Researcher: The target is a phage head closure protein from Clostridium. The site spans several strands and a neighbouring loop, and the binder is a helical minibinder of 70 residues.

Target sequence: MAAFKLNPGELRTPIKIQRSIPGKDEDNRPINIYKDVLSCRAKVTSYKGKQDLEAQGKIYIDEKLITIRKPNFEILDTDIVLLNGKKYDITSIINVDEKGRFYELKVRYAK

Starting design: SYLDKIDKEKLLKVMVSPEPTPENIRIAEELIAQLIRYIAKSKDEEERYQISRYLKDLIKIYARMKKELQ

Computed backbone of the complex, before any changes:
Amino acid sequence: MAAFKLNPGELRTPIKIQRSIPGKDEDNRPINIYKDVLSCRAKVTSYKGKQDLEAQGKIYIDEKLITIRKPNFEILDTDIVLLNGKKYDITSIINVDEKGRFYELKVRYAK
Amino acid sequence: SYLDKIDKEKLLKVMVSPEPTPENIRIAEELIAQLIRYIAKSKDEEERYQISRYLKDLIKIYARMKKELQ
């Protein structure tokens, strides 16, 4: 596996990270309300490989690899990512450099 | 319902703006204890599941704030 490399100019796609908070709908029923916790610029790569081959025989899966600078707060696996008007679930969060300056998020479209 | 009894103002503060201050750490500890009690008392399986998810998230935020304060 090649060492992590990132050109700073590659962080150009605006995204938002949203967090679930308990709330209520108009009928006083409990729901999850999502609040913005981070707006930043990211590198976004569409995933291709073994998953694409399996998707060809089954359901298409919209997955992205999202690289960001490490924020000053914890990103939770229950947070969601808003990208280009679509909401993506986070499936993994990893430090991608040895100095811990960057995270890579694997995300999957929720619909 | 126990979801209604959660102090949402404190929860929002700690979950959305978790500055690593002694005050936020005390609030997180209080909420953690509260959520544990609510999970133990609730008879609604879906409610217990939802509170458990917020508890898991809160514990992660709490641990990060304690690490950053030191």
């Amino acid at each position: 596996m090649a060492a992590f490399k990132l050109n700073p100019g590659e962080l150009r796609t605006p995204i938002k990270i949203q967090r679930s908070i308990p709330g209520k709908d108009e009928d006083n029923r409990p729901i999850n309300i999502y609040k913005d916790v981070l707006s930043c610029r990211a590198k976004v790569t569409s995933y291709k490989g073994k998953q694409d081959l399996e998707a060809q025989g089954k359901i298409y899966i919209d997955e992205k690899l999202i690289t960001i600078r490490k924020p000053n707060f914890e990103i939770l696996d229950t947070d969601i990512v808003l990208l280009n008007g679509k909401k993506y679930d986070i499936t993994s969060i990893i430090n991608v450099d040895e100095k811990g300056r960057f995270y890579e998020l694997k995300v999957r479209y929720a619909k | 319902s126990y979801l209604d009894k959660i102090d949402k103002e404190k929860l929002l503060k700690v979950m959305v703006s978790p500055e690593p201050t002694p005050e936020n750490i005390r609030i997180a500890e209080e909420l953690i204890a509260q959520l544990i009690r609510y999970i133990a008392k609730s008879k609604d399986e879906e409610e217990r599941y939802q509170i458990s998810r917020y508890l898991k998230d809160l514990i992660k935020i709490y641990a990060r704030m304690k690490k950053e304060l030191q």

How do they meet?

Modeller: Binding is unmeasured here; every structure and outcome is a computed prediction. The binder's opening loop and first helix lie along the target's strands, around Ile21, Pro22 and Lys35. Its third helix reaches from those strands to the target's loop, around Phe73 and Leu76.

Researcher: What do the binder mutations L12D and M15Q do in the first helix?

Modeller: The modelled interface deteriorates, and the mutant cannot be placed reliably. Binder Leu12 and Met15 both rest against target Ile21 at the start, so polar replacements probably remove useful hydrophobic cover. The starting sequence remains the working design, which changes only when a mutant improves on it.

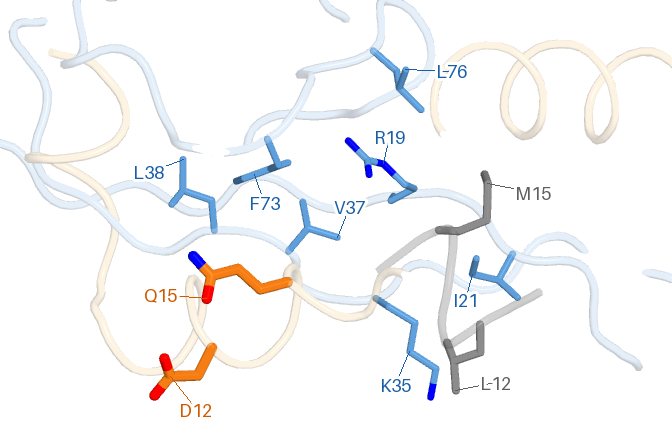
L12D and M15Q overlaid on the earlier pose, with old side chains gray, new ones orange, and target residues including Arg19, Ile21 and Lys35 blue. These views use one predicted model apiece and draw its polar contacts as dashes; the text counts only contacts that most of the models share.

Researcher: And D4L in the opening loop, with D57E and I61K in the third helix?

Modeller: The interface deteriorates in the model, leaving the pose uncertain. Leucine cannot keep binder Asp4's salt bridge to target Lys24, and I61K puts a charge where isoleucine meets target Leu76. Either could matter, as could lengthening binder Asp57.

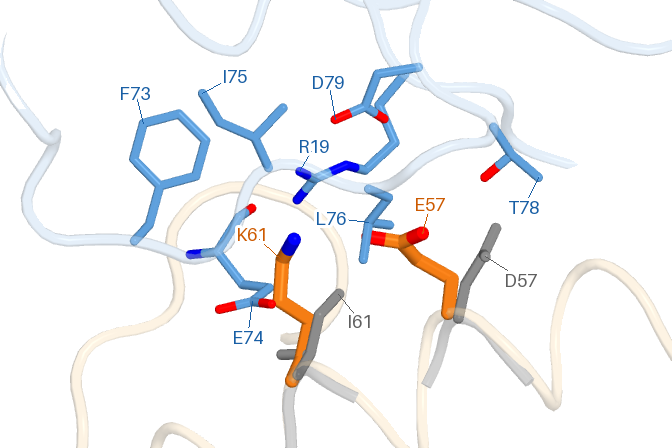
D57E and I61K overlaid on the earlier pose, near target Arg19, Leu76 and Thr78.

Researcher: What about R64F alone, late in the third helix?

Modeller: The modelled interface improves, and R64F enters the working design. The arginine forms a salt bridge with target Glu74 and hydrogen bonds to the loop's backbone, but sits near target Lys70, another positive charge. Phenylalanine lies against target Asn72, Phe73 and Glu74. Aromatic packing without that repulsion seems to outweigh the lost polar bonds.

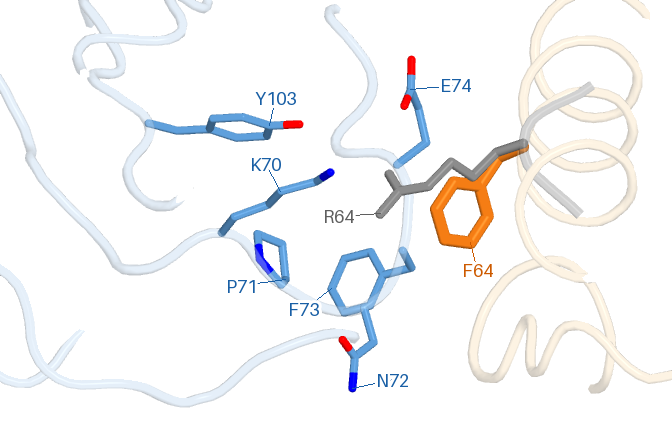
R64F beside target Lys70, Asn72, Phe73 and Glu74.

Researcher: How does L3Q in the opening loop fare with Y54R and F64L in the third helix?

Modeller: The predicted interface deteriorates sharply, with no dependable pose. In the working design, binder Leu3 touches target Pro30, while binder Tyr54 covers target Ser20, Ile21 and Pro22 and hydrogen bonds to Ser20 and Asn32. Removing aromatic rings from both the strand and loop patches may be too costly, though the mutations cannot be separated.

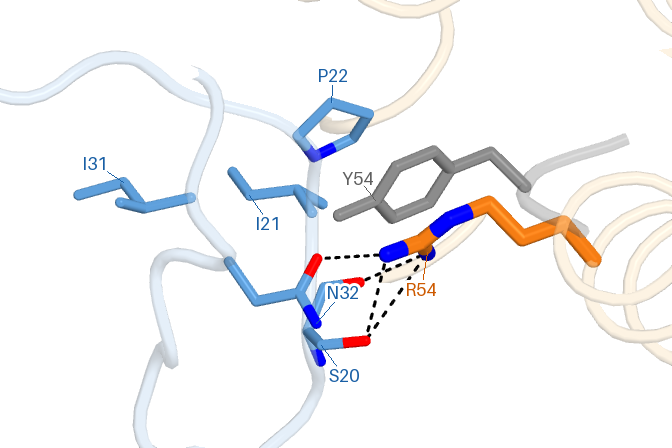
Y54R beside target Ser20, Ile21, Pro22 and Asn32.

Researcher: What about L12N, L35M and Y54H, one in each helix?

Modeller: Together they improve the modelled interface, and all are kept. Histidine's smaller ring preserves the tyrosine's packing and its hydrogen bond to target Ser20. Binder Asn12 only grazes target Lys35, where leucine made fuller contact, but binder Met15 and Val16 gain contact with target Ile21. Binder residue 35 has no lasting contact either way. No single mutation can take the credit.

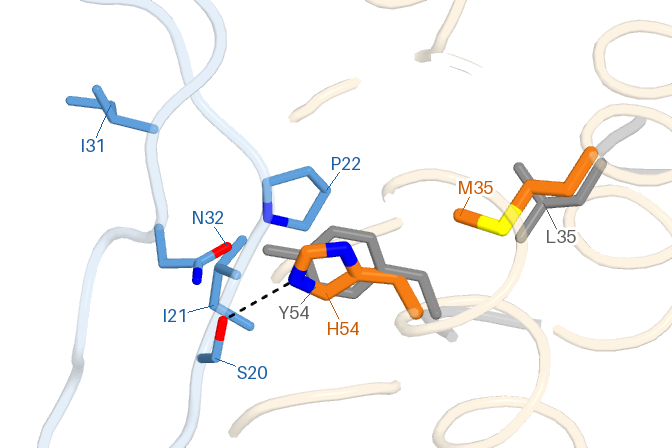
Y54H and L35M, with target Ser20, Ile21 and Pro22.

Researcher: And L3I with D57R?

Modeller: A large deterioration follows, and the modelled placement becomes unreliable. Binder Leu3 lies along target Pro22 to Lys24, and binder Asp57 hydrogen bonds to target Thr78. Arginine might be expected to suit nearby target Asp77, but its bulk may not fit; the altered branching at binder position 3 could also contribute.

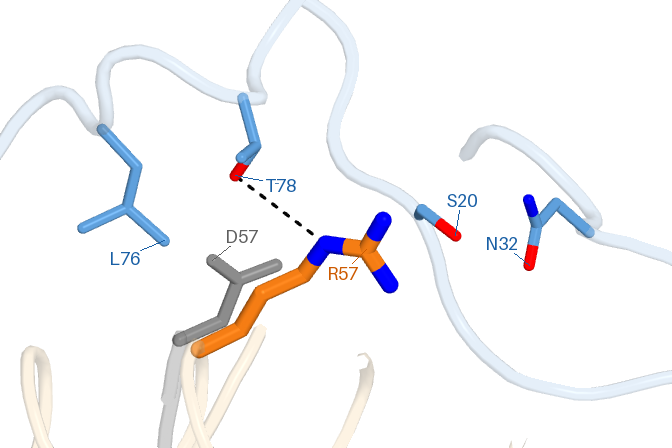
D57R near target Leu76 and Thr78.

Researcher: What happens with D57N and F64K?

Modeller: The modelled interface deteriorates markedly. Binder Asn57 keeps the hydrogen bond to target Thr78 but no longer packs against it. Binder Lys64 retains target Phe73 while losing Glu74, and binder Ile61 parts from target Leu76. The hold on the whole loop appears to loosen.

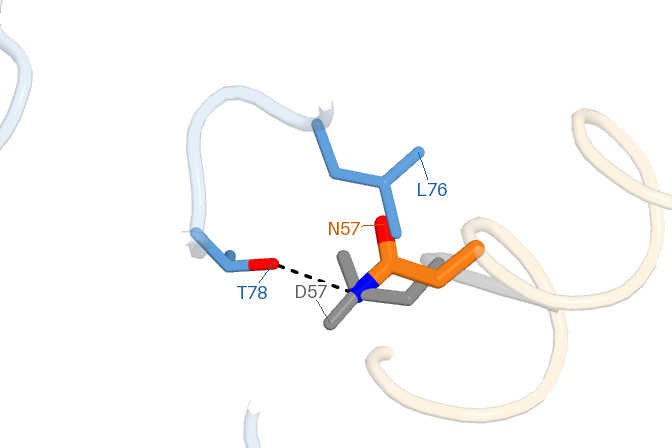
D57N beside target Leu76 and Thr78.

Researcher: And the third-helix neighbours R53N and H54I?

Modeller: The interface deteriorates greatly, with no trustworthy predicted pose. Binder Arg53 only brushes the target here, whereas binder His54 covers the strand and bonds to target Ser20. Isoleucine offers neither a ring nor a side-chain hydrogen bond, a plausible cost, although R53N may share the blame.

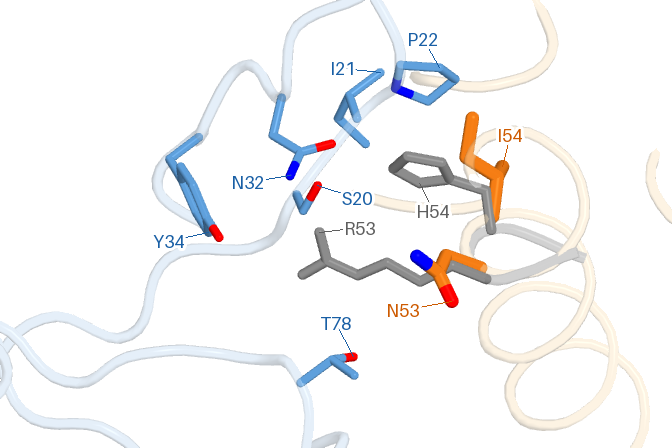
R53N and H54I overlaid on the earlier pose, near target Ser20, Pro22 and Asn32.

Researcher: How about L3V with M15Q?

Modeller: The predicted interface deteriorates steeply, and the pose is unresolved. Valine shortens the binder's reach toward target Pro22 to Lys24. Binder Met15 makes a backbone hydrogen bond with target Arg19 and leans on Ile21; glutamine is similar in length, but probably too polar for that neighbour.

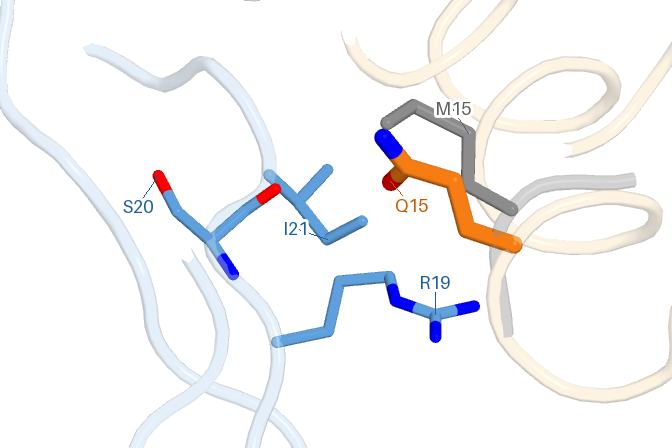
M15Q overlaid on the earlier pose, beside target Arg19, Ser20 and Ile21.

Researcher: What of S1K at the amino terminus and Q50R in the third helix?

Modeller: There is a large deterioration, with no settled arrangement in the model. Binder Ser1 skims target Lys24, and binder Gln50 skims target Asn32. Such light contacts explain little, though a new lysine might repel target Lys24 and arginine might crowd the strands.

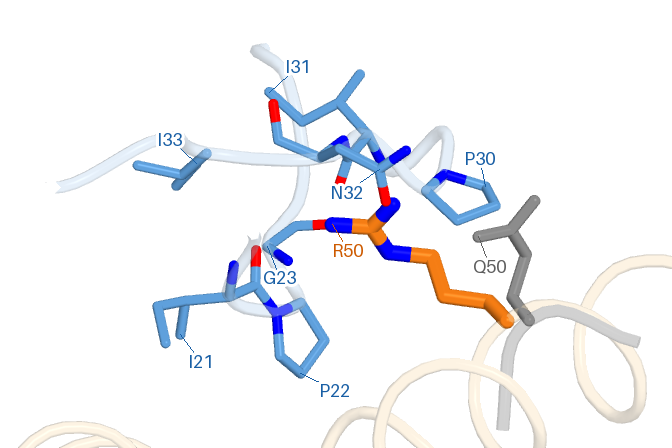
Q50R overlaid on the earlier pose, near target Pro22, Pro30 and Asn32.

Researcher: And Y2W in the opening loop with Q50L?

Modeller: The modelled interface improves, so both join the working design. Binder Trp2 rests on target Pro22, which tyrosine hardly reached. Binder Leu50 lightly touches target Pro30 as well as Asn32. More nonpolar surface near these prolines may help, through either mutation or both.

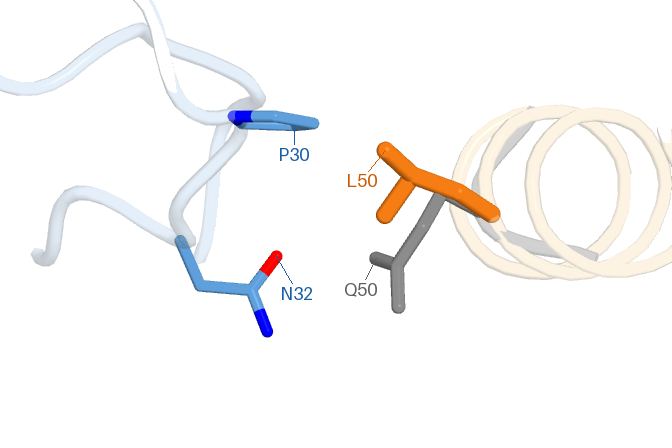
Q50L beside target Pro30 and Asn32.

Researcher: What do M15D and I61L do?

Modeller: They make the modelled interface deteriorate severely, leaving no credible pose. Binder Met15 contacts target Arg19 and Ile21, and binder Ile61 contacts target Arg19 and Leu76. Aspartate could in principle pair with the arginine, but burying a charge beside target Ile21 is probably costly. Leucine's different shape may also matter.

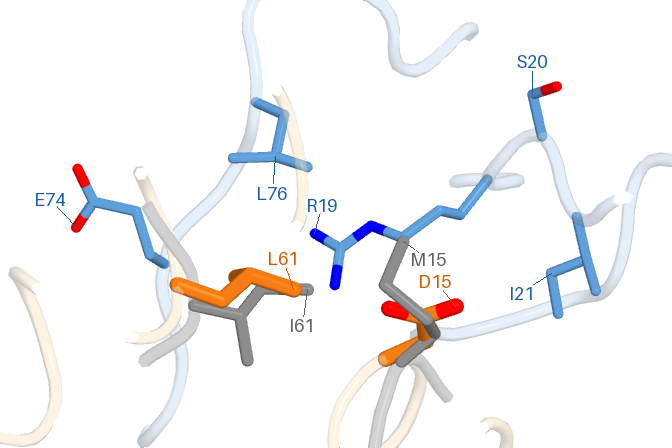
M15D and I61L near target Arg19, Ile21 and Leu76.

Researcher: How about L3F, with H54M and K60I in the third helix?

Modeller: The interface deteriorates substantially in the prediction. Binder Phe3 trades target Pro30 for Gly23. Binder Met54 keeps only target Pro22, losing histidine's contacts with Ser20, Ile21 and Asn32. K60I removes a salt bridge to target Asp77; binder Lys56 takes it over, apparently without offsetting the losses.

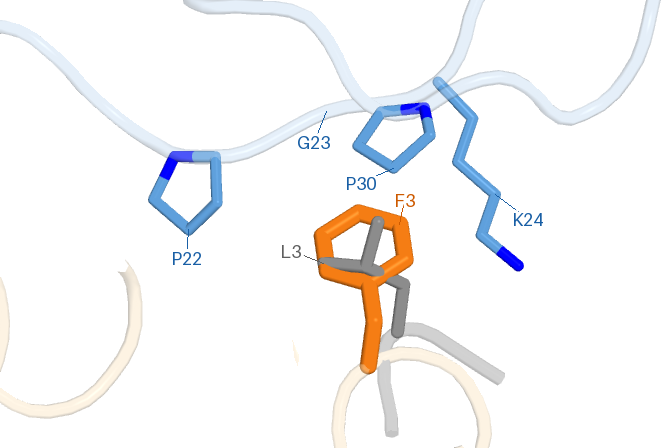
L3F beside target Pro22, Gly23, Lys24 and Pro30.

Researcher: And S42T, in the loop before the third helix, with Y49R within that helix?

Modeller: The modelled interface improves, and both are carried forward. Neither position touches the target consistently, before or after, so direct contacts do not explain it. Elsewhere, binder Leu50 settles against target Pro22, Pro30 and Ile31 as binder Trp2 leaves Pro22, and binder Asp57 is no longer close to the like charge of target Asp77. The helix may be seated differently.

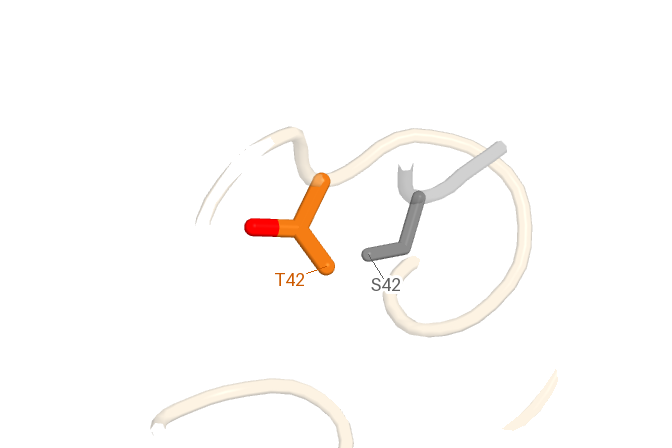
S42T, with no target residue near enough to draw.

Researcher: What about V16Y in the first helix with D57V?

Modeller: The predicted interface deteriorates heavily. Binder Tyr16 keeps valine's contacts with target Lys35 and Val37, adds Arg19 and Ile21, and bonds to the backbone of target Ile33. But D57V loses target Leu76 and the hydrogen bond to Thr78, while binder His54 and Phe64 lose packing against target Ser20 and Phe73, respectively. Extra contacts in one place can accompany a poorer fit overall.

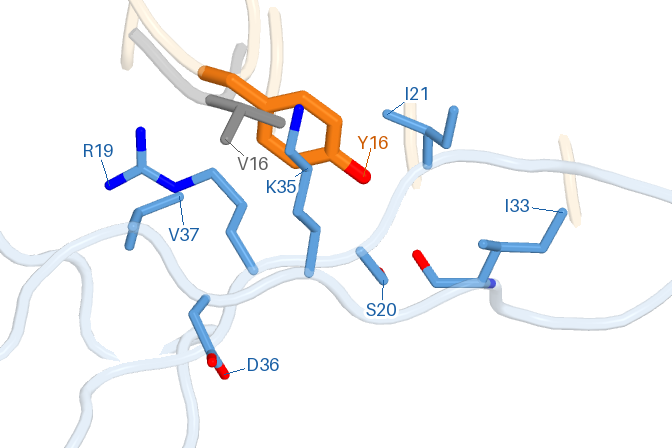
V16Y among target Arg19, Ile21, Ile33, Lys35 and Val37.

Researcher: And R53L by itself?

Modeller: The modelled interface deteriorates sharply. In the working design, binder Arg53 now hydrogen bonds to target Asn32 and lies against Thr78; leucine scarcely reaches either. Binder Leu50 also loses target Pro22 and Asn32, although binder Trp2 and Asp57 regain some packing. Arginine's long, polar side chain probably helps position this helix.

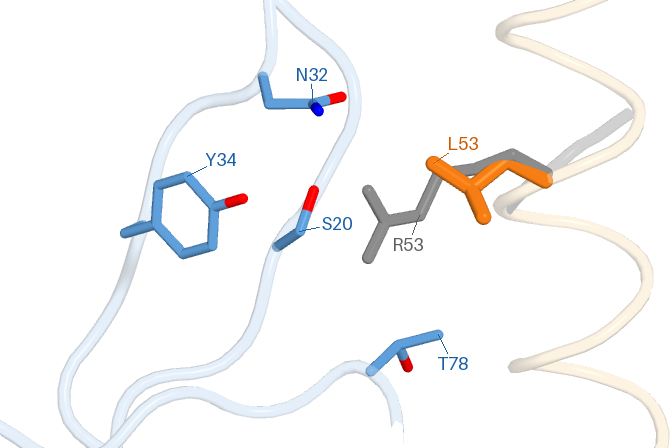
R53L near target Ser20, Asn32, Tyr34 and Thr78.

Researcher: Which design comes out best overall?

Modeller: The one carrying Y2W, L12N, L35M, S42T, Y49R, Q50L, Y54H and R64F. Its interface is confidently predicted and greatly improved over the start.

Final design: SWLDKIDKEKLNKVMVSPEPTPENIRIAEELIAQMIRYIAKTKDEEERRLISRHLKDLIKIYAFMKKELQ

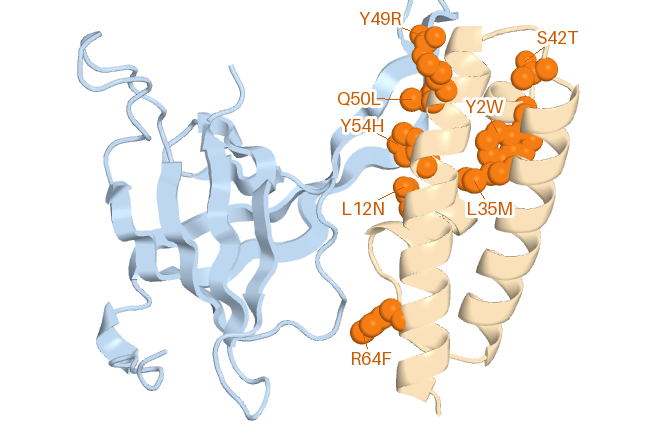
The final complex, with the target pale blue, the binder pale orange, and side chains that differ from the start as orange spheres.

Researcher: What does this target want from a binder?

Modeller: Along the strands, the predictions favor nonpolar cover: binder Leu3, Leu11 and Leu50 around target Pro22, binder Met15 on target Ile21, and binder Val16 on target Lys35 and Val37. They also favor a hydrogen-bonding ring at binder position 54, facing target Ser20, and arginine at 53, reaching target Asn32. Binder Asp4 and Glu47 pair with target Lys24.

At the loop, they favor binder Phe64 against target Phe73, binder Ile61 on target Leu76, binder Asp57 bonded to target Thr78, and binder Lys60 paired with target Asp77.

They argue against making binder Met15 polar, removing the rings at binder positions 54 and 64, or replacing binder Leu3, Arg53 or Asp57. Only R64F and R53L are isolated mutations, so the other preferences are more tentative.